# Antibody Fv contacts with a DUF2087 protein

The target is a DUF2087 domain-containing protein from Proteinivorax.

Target sequence: MNEIFETTQAQQEKIIKNYFEENEKLKLKQMPAKQKRKAVILKRIAEEFNPDSKYTEKEVNDLIENIYPDYVTIRRYLIEFGFMERTKDGSKYWIKR

Starting Fv (heavy chain H:, light chain L:, each numbered sequentially; target residues carry no prefix): VH: QVQLQQPGAELVMPGASVKLSCKASGYDFLFYPMHWVKQRPGEGLEWIGEIFPYFGRTNDNQKFKGKATLTVDKSSSTAYMQLSSLTSEDSAVYYCARTQPGEGFGLAIAYWGQGTSVTVSS VL: DIQMTQSPSSLSASLGGKVTITCKASQDIRSYLAWYQHKPGKGPRLLIHYASNLQPGIPSRFSGSGSGRDYSFSISNLEPVDIATYYCLQYDFPLTFGAGTKLELK

A model of the two together, with the target as the first chain:
């Protein structure tokens, strides 16, 4: 599994509380500067996707944009950190099991 | 403070392989993708691909599939690109580079090595 | 892949003058565009990201604008140190550079 997630559940919950708004919709307040904290917020964002679905790039963008305006950064990170996979041509995205 | 150190030149034979190095310092090497960019003499810049050092995961330009293989050595904070089956088309300057930290819509390439000039002699 | 058409390929301008370089994308890139200065023997230097955001330490005589598919980059009050080749980059996957613009001073 991903070694970035050696943080405790309590540590992860604190990071999520600090970086997300606790309103009706999930909103990321700011991008963490620490890369390990990025992994935690990306894991939380990945949970907003249905693991049984495949998405077009536009659908991924639209979902992420509701959470954070810089959706390209988040989408690239979800791939780079290994939370999502995509086809080589970028036509379909899905949660990595 | 971010520094990417590359050897200046490599002279190689056609058909051989070469492994280019990029030693990183001044940042958390494991948690930033390393990019590679090609520039042939008198031509523009071309993105080859990237590797995320912590996971070894790559995203590659399909034009370089089978040509370029990206790897890292985590313990030495060094990224590598191996170019295989060298031809004159591979004679170029090759840069390693790192992105901005991903804030403020900032995921552009920001920190560059000085480049390694690869010459494939006949 | 997204193609970037950069114009002109070269230009000459006088010290103290102003130049403008353009990049047109083959599709909407939503301002995920950067501008670079590249001098021989050195790695490129990031000047601007997100179409218009000037990097720390870059003089304000450099500017960028545009949206959608159409982007512009300008240098005002040209100095001898501005002799270089300039590139745009769209920075979604896969990353694509414009062909470059060689700037010479008269």
């Amino acid at each position: 599994m991903n070694e970035i997630f050696e943080t405790t559940q309590a540590q992860q919950e604190k990071i999520i509380k600090n970086y997300f708004e606790e309103n009706e919709k999930l909103k990321l307040k700011q991008m963490p500067a620490k890369q390990k904290r990025k992994a935690v917020i990306l894991k939380r964002i990945a949970e907003e996707f249905n693991p049984d679905s495949k998405y077009t790039e536009k659908e991924v963008n639209d979902l992420i944009e509701n959470i954070y305006p810089d959706y390209v950064t988040i989408r690239r990170y979800l791939i780079e950190f290994g939370f999502m996979e995509r086809t080589k041509d970028g036509s379909k995205y899905w949660i990595k099991r | 403070q971010v520094q990417l150190q590359q050897p200046g030149a490599e002279l190689v034979m056609p058909g051989a392989s070469v492994k280019l190095s990029c030693k990183a310092s001044g940042y958390d090497f494991l948690f930033y993708p390393m990019h590679w960019v090609k520039q042939r003499p008198g031509e523009g810049l071309e993105w080859i691909g990237e590797i995320f050092p912590y996971f070894g995961r790559t995203n590659d330009n399909q034009k370089f599939k089978g040509k370029a293989t990206l790897t890292v050595d985590k313990s030495s904070s060094t990224a590598y690109m191996q170019l295989s089956s060298l031809t004159s088309e591979d004679s170029a300057v090759y840069y390693c580079a790192r992105t901005q930290p991903g804030e403020g819509f900032g995921l552009a390439i920001a920190y560059w090595g000085q480049g390694t000039s690869v010459t494939v002699s006949s | 892949d997204i193609q970037m058409t950069q114009s002109p390929s070269s230009l000459s301008a006088s010290l103290g003058g102003k130049v403008t370089i353009t990049c047109k994308a083959s599709q909407d890139i939503r301002s995920y565009l950067a501008w670079y200065q590249h001098k021989p023997g050195k790695g490129p230097r990031l000047l601007i990201h997100y179409a218009s955001n000037l990097q720390p330490g870059i003089p304000s005589r450099f500017s960028g604008s545009g949206s959608g598919r159409d982007y512009s980059f300008s240098i005002s009050n040209l100095e001898p140190v501005d002799i270089a080749t300039y590139y745009c980059l769209q920075y979604d996957f896969p990353l694509t550079f414009g062909a470059g613009t060689k700037l010479e001073l008269k």

All structures and binding effects described here come from computational prediction, not laboratory measurement.

## CDR-H2 and its neighboring loops

Mutant 1 combines H:p.Phe55Lys and H:p.Arg57Ile, which in the model leave the binder about as sticky toward the target as before. H:Phe55 packs against Ile4 and Phe81, whereas lysine gives up these contacts and sits near the like-charged Lys96. H:Ile57 removes the arginine's own positive charge near Lys96 and packs against Ile79 and Glu80. A loss and a gain may cancel, and the starting design remains the current lead.

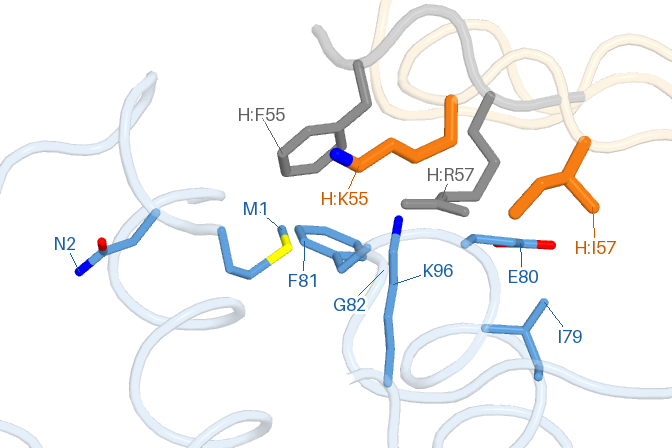
H:p.Phe55Lys and H:p.Arg57Ile near Ile79, Glu80, Phe81 and Lys96, with old side chains gray, new ones orange and target residues blue. In every panel, a dashed line is a polar contact in that particular model; the description keeps to bonds found in a majority of the models.

With H:p.Phe55Lys and L:p.Phe93Gln, mutant 2 is expected to bind far less tightly. The replacements remove aromatic rings that rest against Ile4 and Phe81 (from CDR-H2) and Arg76 and Arg86 (from CDR-L3). No reliable pose emerges, so the new contacts are unknown. The pair is dropped.

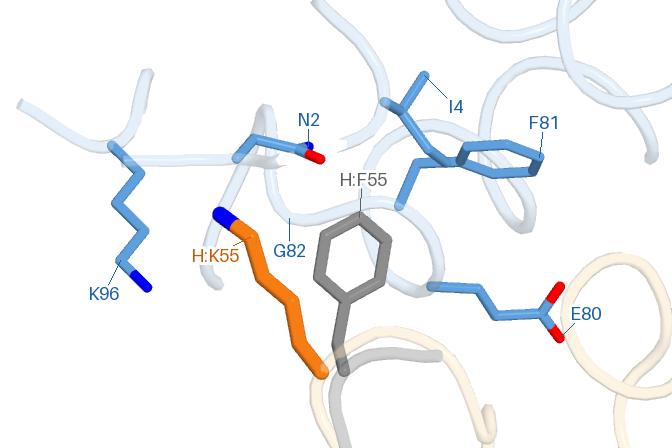
H:p.Phe55Lys superimposed on the current lead's pose, near Ile4, Phe81 and Lys96.

Upon L:p.Tyr32Leu and L:p.Phe93Gln, mutant 3 is predicted to form the complex much less readily. L:Tyr32, in CDR-L1, hydrogen-bonds to Asp70 and packs against Tyr71 and Val72. Leucine cannot make a side-chain hydrogen bond, but the pose is uncertain and L:Phe93 also changes, so the blame cannot be divided. Neither replacement is kept.

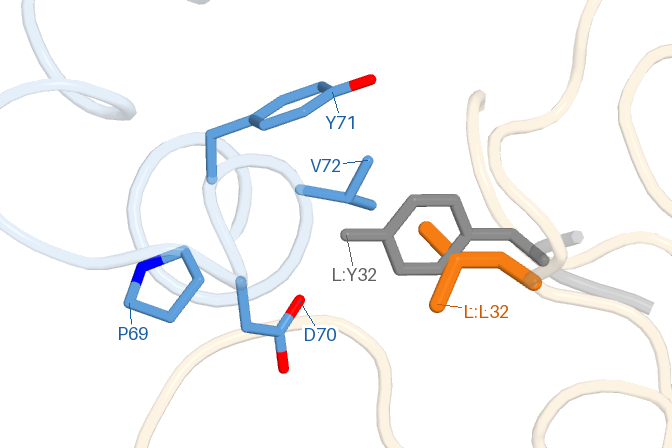
L:p.Tyr32Leu overlaid on the current lead's pose, beside Asp70, Tyr71 and Val72.

There is reason to expect that H:p.Glu50Arg and L:p.Phe93Glu, in mutant 4, make binding much weaker. On paper both charges look suitable: H:Glu50 lies near the like-charged Glu80, and L:Phe93 touches Arg76 and Arg86. Yet the model cannot place this binder with confidence. Matching nearby charges seems insufficient here, and the current lead stands.

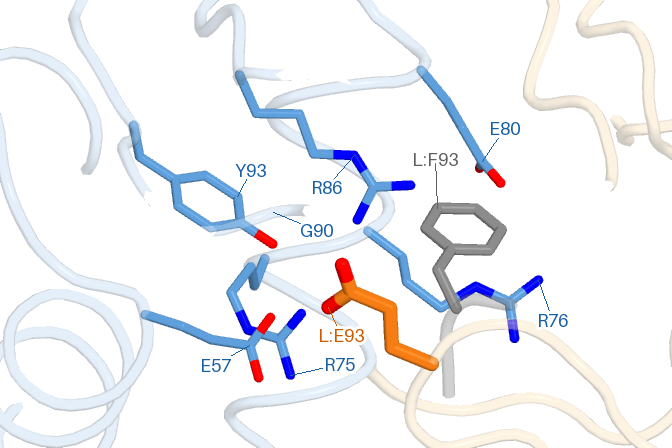
L:p.Phe93Glu laid onto the current lead's pose, among Glu57, Arg75, Arg76 and Arg86.

For mutant 5, with H:p.Phe55Lys, H:p.Asn59Trp and H:p.Phe105Lys, the computed binding verdict is strongly unfavorable. H:Asn59 only grazes Ile79, Glu80 and Arg86, but H:Phe105 in CDR-H3 rests against Pro69 and Asp70. Losing both its ring and that of H:Phe55 may cost too much packing, although no dependable pose confirms this. The set is discarded.

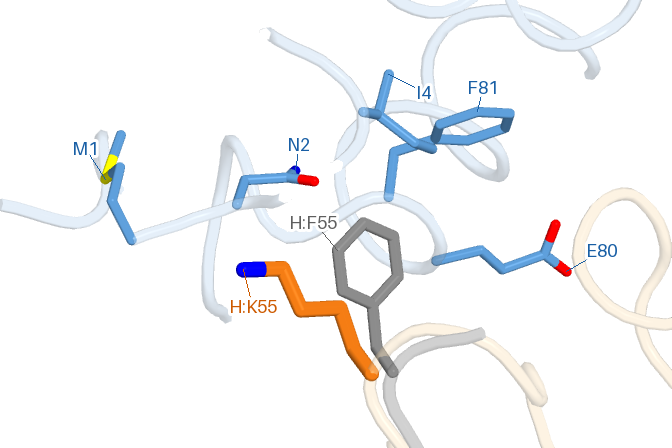
H:p.Phe55Lys superimposed on the current lead's pose, near Ile4, Glu80 and Phe81.

Taken together, H:p.Phe55Lys, H:p.Asn59Trp and L:p.Pro94Gly in mutant 6 appear to disfavor predicted binding strongly. H:Trp59 reaches Arg86, but H:Lys55 merely brushes Met1, and L:94 has no stable contact before or after. The unchanged H:Phe105 loses its packing on Pro69 and Asp70. New backbone hydrogen bonds to Asp70 and Arg75 apparently do not compensate, and the current lead is unchanged.

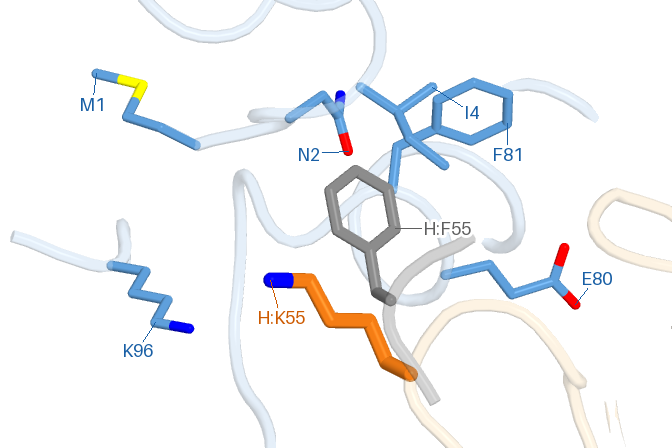
H:p.Phe55Lys near Met1, Ile4 and Phe81.

## The surface from Asp70 to Phe81

Mutant 7 carries H:p.Asn59Trp and L:p.Arg30Gly, which render the modelled binder stickier. Tryptophan turns a glancing contact into packing against the helical residues Ile79 and Glu80, plausibly because its broad ring spans a gap that asparagine cannot. L:Gly30 surrenders most of the arginine's contact with Tyr71. Elsewhere, H:Glu50 gains a salt bridge with Arg76, and L:Tyr32 a hydrogen bond to the Val72 backbone. The replacements share the credit, and this mutant becomes the current lead.

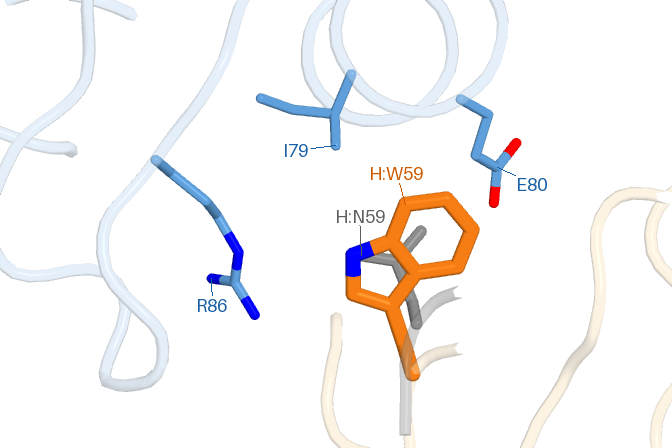
H:p.Asn59Trp beside Ile79, Glu80 and Arg86.

With H:p.Gly102Ser and L:p.Tyr32Lys, mutant 8 is expected to bind far less tightly. H:Gly102 skims Met31, Asp70, Thr73 and Tyr77, where a side chain may be hard to fit. Lysine could in principle pair with Asp70, but it lacks the ring that L:Tyr32 lays against Tyr71 and Val72. The pose is too uncertain to test either idea, and the pair is dropped.

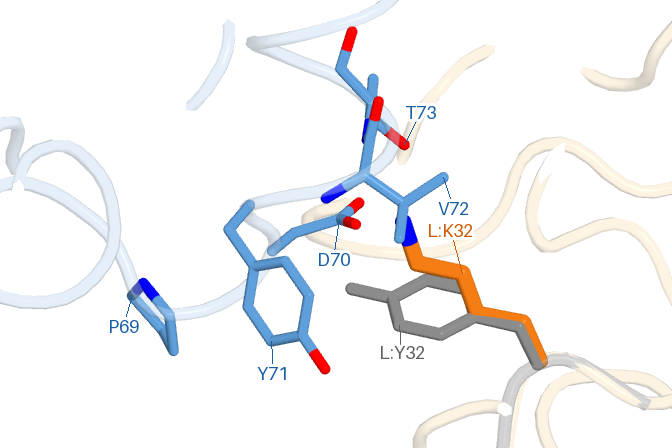
L:p.Tyr32Lys overlaid on the current lead's pose, near Asp70, Tyr71 and Val72.

Upon H:p.Tyr54His and H:p.Phe55His, mutant 9 is predicted to form the complex less readily. In the current lead both rings pack against Phe5, and H:Phe55 also meets Phe81. H:His54 touches Ile4 instead, while H:His55 hydrogen-bonds to the Glu80 backbone. Smaller, more polar rings probably cover this hydrophobic patch less well, and they are not retained.

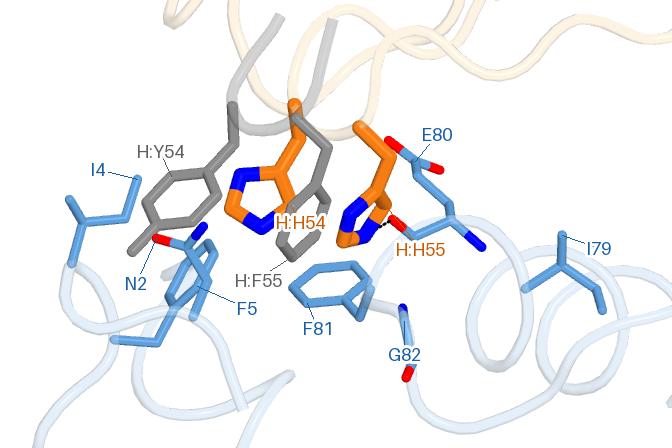
H:p.Tyr54His and H:p.Phe55His near Ile4, Phe5, Glu80 and Phe81.

There is reason to expect that H:p.Arg57Ile and L:p.Phe93Gln, in mutant 10, make binding stronger. Isoleucine packs against Ile79 and Glu80, where the current lead's arginine only grazes Ile79 and Glu85. Glutamine trades packing on Arg76 and Arg86 for packing and a hydrogen bond with Glu57, a partner suited to its amide. The CDR-L3 backbone also gains hydrogen bonds to Arg75 and Arg76, although some heavy-chain packing on Tyr77, Ile79 and Phe81 is lost.

This mutant becomes the current lead. The same glutamine appears in mutants 2 and 3, so its value may depend on the accompanying residues, including intact H:Phe55 and L:Tyr32.

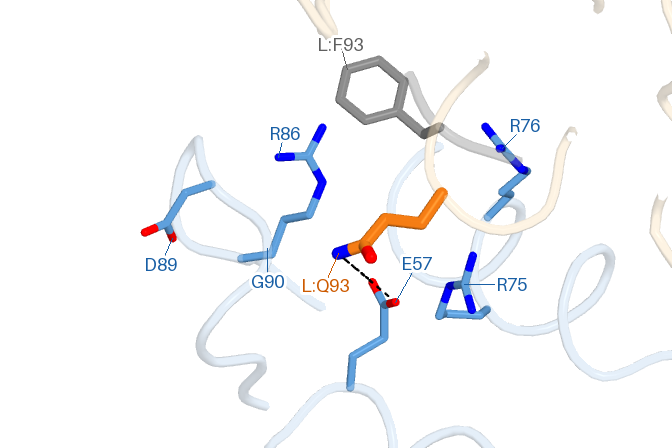
L:p.Phe93Gln near Glu57, Arg75, Arg76 and Arg86.

## Contacts near Phe81 and the Pro69–Asp70 loop

For mutant 11, with H:p.Phe55Tyr and L:p.Tyr32Ile, the computed binding verdict is strongly unfavorable. H:55, which now rests against Glu80 and Phe81, gains only a hydroxyl, whereas L:32 loses both its ring and its hydrogen-bonding group. No trustworthy pose results. The poor showing of leucine, lysine and isoleucine at L:32 suggests a need for tyrosine, though none is tested alone. The current lead stays.

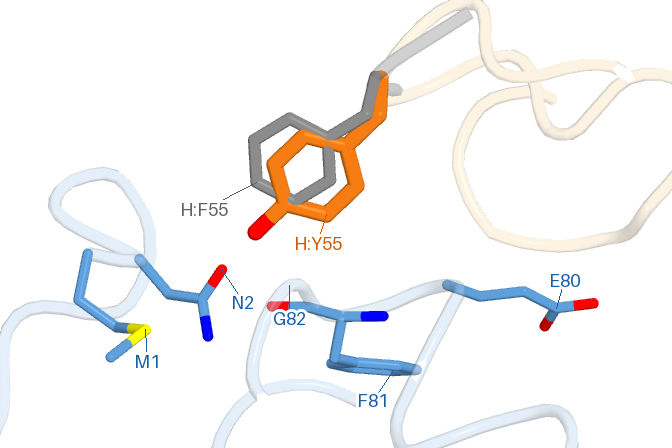
H:p.Phe55Tyr laid onto the current lead's pose, near Glu80, Phe81 and Gly82.

As a group, H:p.Phe55Lys, H:p.Phe105Lys and L:p.Ser31Gly in mutant 12 appear to disfavor predicted binding strongly. H:Lys55 lies against Phe81 and Gly82. H:Lys105 keeps the backbone hydrogen bond to Asp70 but loses the ring's packing on Pro69 and Asp70, and forms no salt bridge in return. L:31 has no lasting target contact in either form. Backbone hydrogen bonds from H:Gly102 to Tyr77 and from L:Asp92 to Arg76 disappear, and the set is rejected.

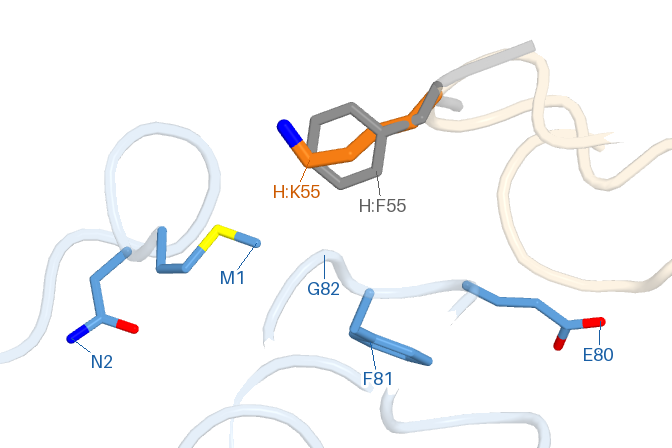
H:p.Phe55Lys beside Glu80, Phe81 and Gly82.

Mutant 13 carries just H:p.Phe55Lys and H:p.Phe105Lys, which render the modelled binder less sticky than the current lead. H:Lys55 touches Phe81 and Gly82 and hydrogen-bonds to Asn2, but H:Lys105 again keeps only its backbone bond, and H:Leu107 loses Thr73 and Arg76. The pair is not kept. The decline is milder than in mutant 12, which suggests that L:p.Ser31Gly adds a cost in this background, one that its direct contacts do not explain.

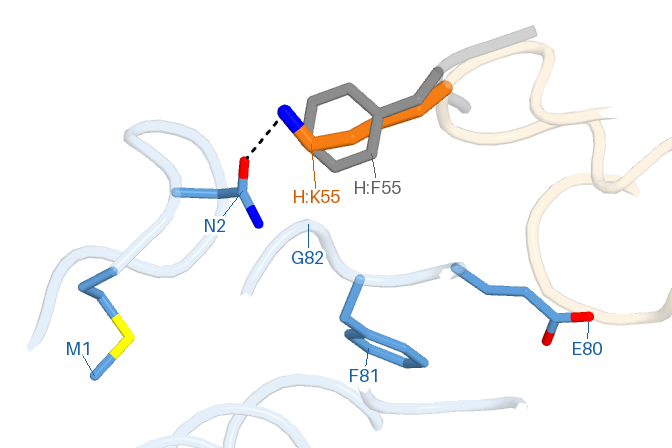
H:p.Phe55Lys near Asn2, Phe81 and Gly82.

With H:p.Phe55Lys and H:p.Gly102Met, mutant 14 is expected to bind less tightly. Lysine retains contact with Phe81 but not Glu80. Methionine packs against Tyr77, replacing the glycine's backbone hydrogen bonds to Thr73 and Tyr77. A side chain here may hinder the close approach of CDR-H3 to the helix, though the lysine could also be responsible. The current lead stands.

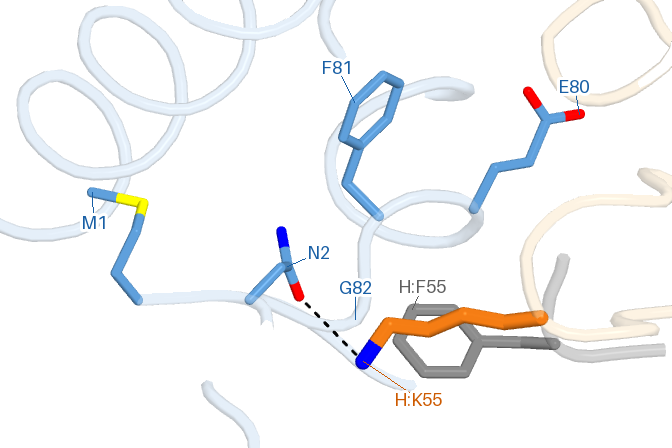
H:p.Phe55Lys near Glu80 and Phe81.

## The surroundings of Glu80 and Arg76

Upon H:p.Phe31Thr, H:p.Phe52Arg and H:p.Ile57Trp, mutant 15 is predicted to form the complex much less readily. H:Phe31 in CDR-H1 packs against Gln35 and Phe81, while H:Phe52 and H:Ile57 both meet Glu80. Arginine offers Glu80 an opposite charge, but two rings are removed and tryptophan may crowd the site. The model finds no convincing pose, and the set is discarded.

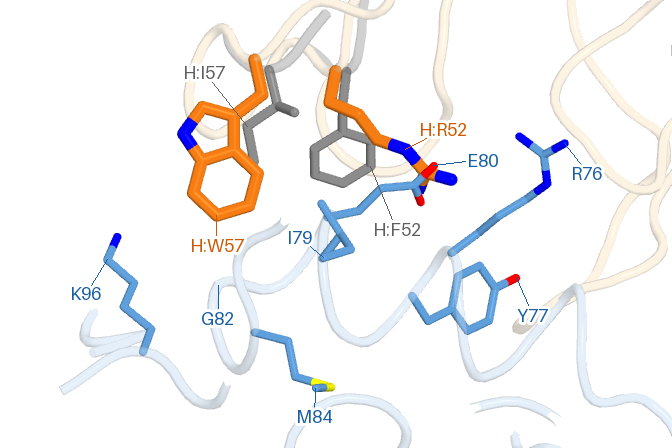
H:p.Phe52Arg and H:p.Ile57Trp superimposed on the current lead's pose, near Arg76, Ile79 and Glu80.

There is reason to expect that H:p.Thr99Ser, L:p.Pro94Gly and L:p.Leu95Ala, in mutant 16, make binding stronger. H:99 has no persistent target contact either way, L:Gly94 preserves the backbone hydrogen bond to Arg76, and L:Ala95 gives up a faint contact with that residue. These contacts do not explain the gain. Smaller side chains may let the loops settle differently: H:Phe52 regains Phe81 and the H:Thr58 backbone bonds to Arg86, while H:Ile57 loses Ile79. This mutant becomes the current lead.

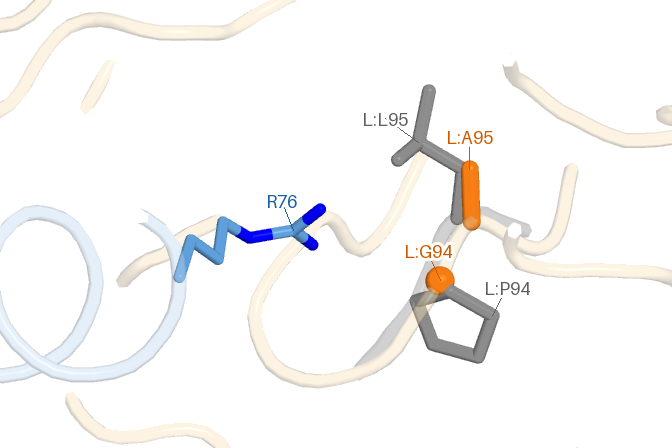
L:p.Pro94Gly and L:p.Leu95Ala beside Arg76.

## What the target wants from a binder

Mutant 16 is the best design overall, with a confidently modelled interface and predicted binding far better than the starting design's. It carries H:p.Arg57Ile, H:p.Asn59Trp, H:p.Thr99Ser, L:p.Arg30Gly, L:p.Phe93Gln, L:p.Pro94Gly and L:p.Leu95Ala.

Final sequence: VH: QVQLQQPGAELVMPGASVKLSCKASGYDFLFYPMHWVKQRPGEGLEWIGEIFPYFGITWDNQKFKGKATLTVDKSSSTAYMQLSSLTSEDSAVYYCARSQPGEGFGLAIAYWGQGTSVTVSS VL: DIQMTQSPSSLSASLGGKVTITCKASQDIGSYLAWYQHKPGKGPRLLIHYASNLQPGIPSRFSGSGSGRDYSFSISNLEPVDIATYYCLQYDQGATFGAGTKLELK

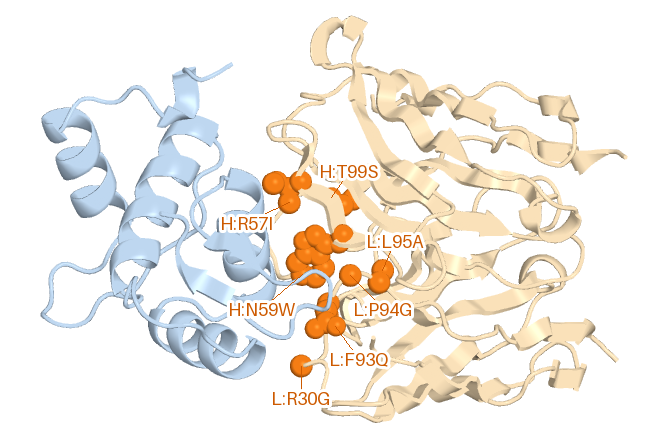
The whole final complex, with the target pale blue, the binder pale orange and side chains that differ from the start as orange spheres.

Because replacements are tested in groups, preferences at single positions are inferences. The predictions favor large aromatic residues at H:31, H:52, H:54 and H:55 over the patch formed by Ile4, Phe5 and Phe81. Beside them, they favor isoleucine at H:57 against Glu80, and tryptophan at H:59, which ends up against Arg86. Around Pro69 to Val72, they favor phenylalanine at H:105 and tyrosine at L:32, with glycine at H:102 close to Tyr77.

The polar part of the interface centers on Arg75 and Arg76. Here the predictions favor acidic partners at L:92 and H:50, hydrogen bonds from the CDR-L3 backbone, glutamine at L:93 facing Glu57, and small residues at L:94 and L:95. They argue against trading interface rings for lysine, arginine or histidine, and against adding a charge merely because an opposite one lies nearby.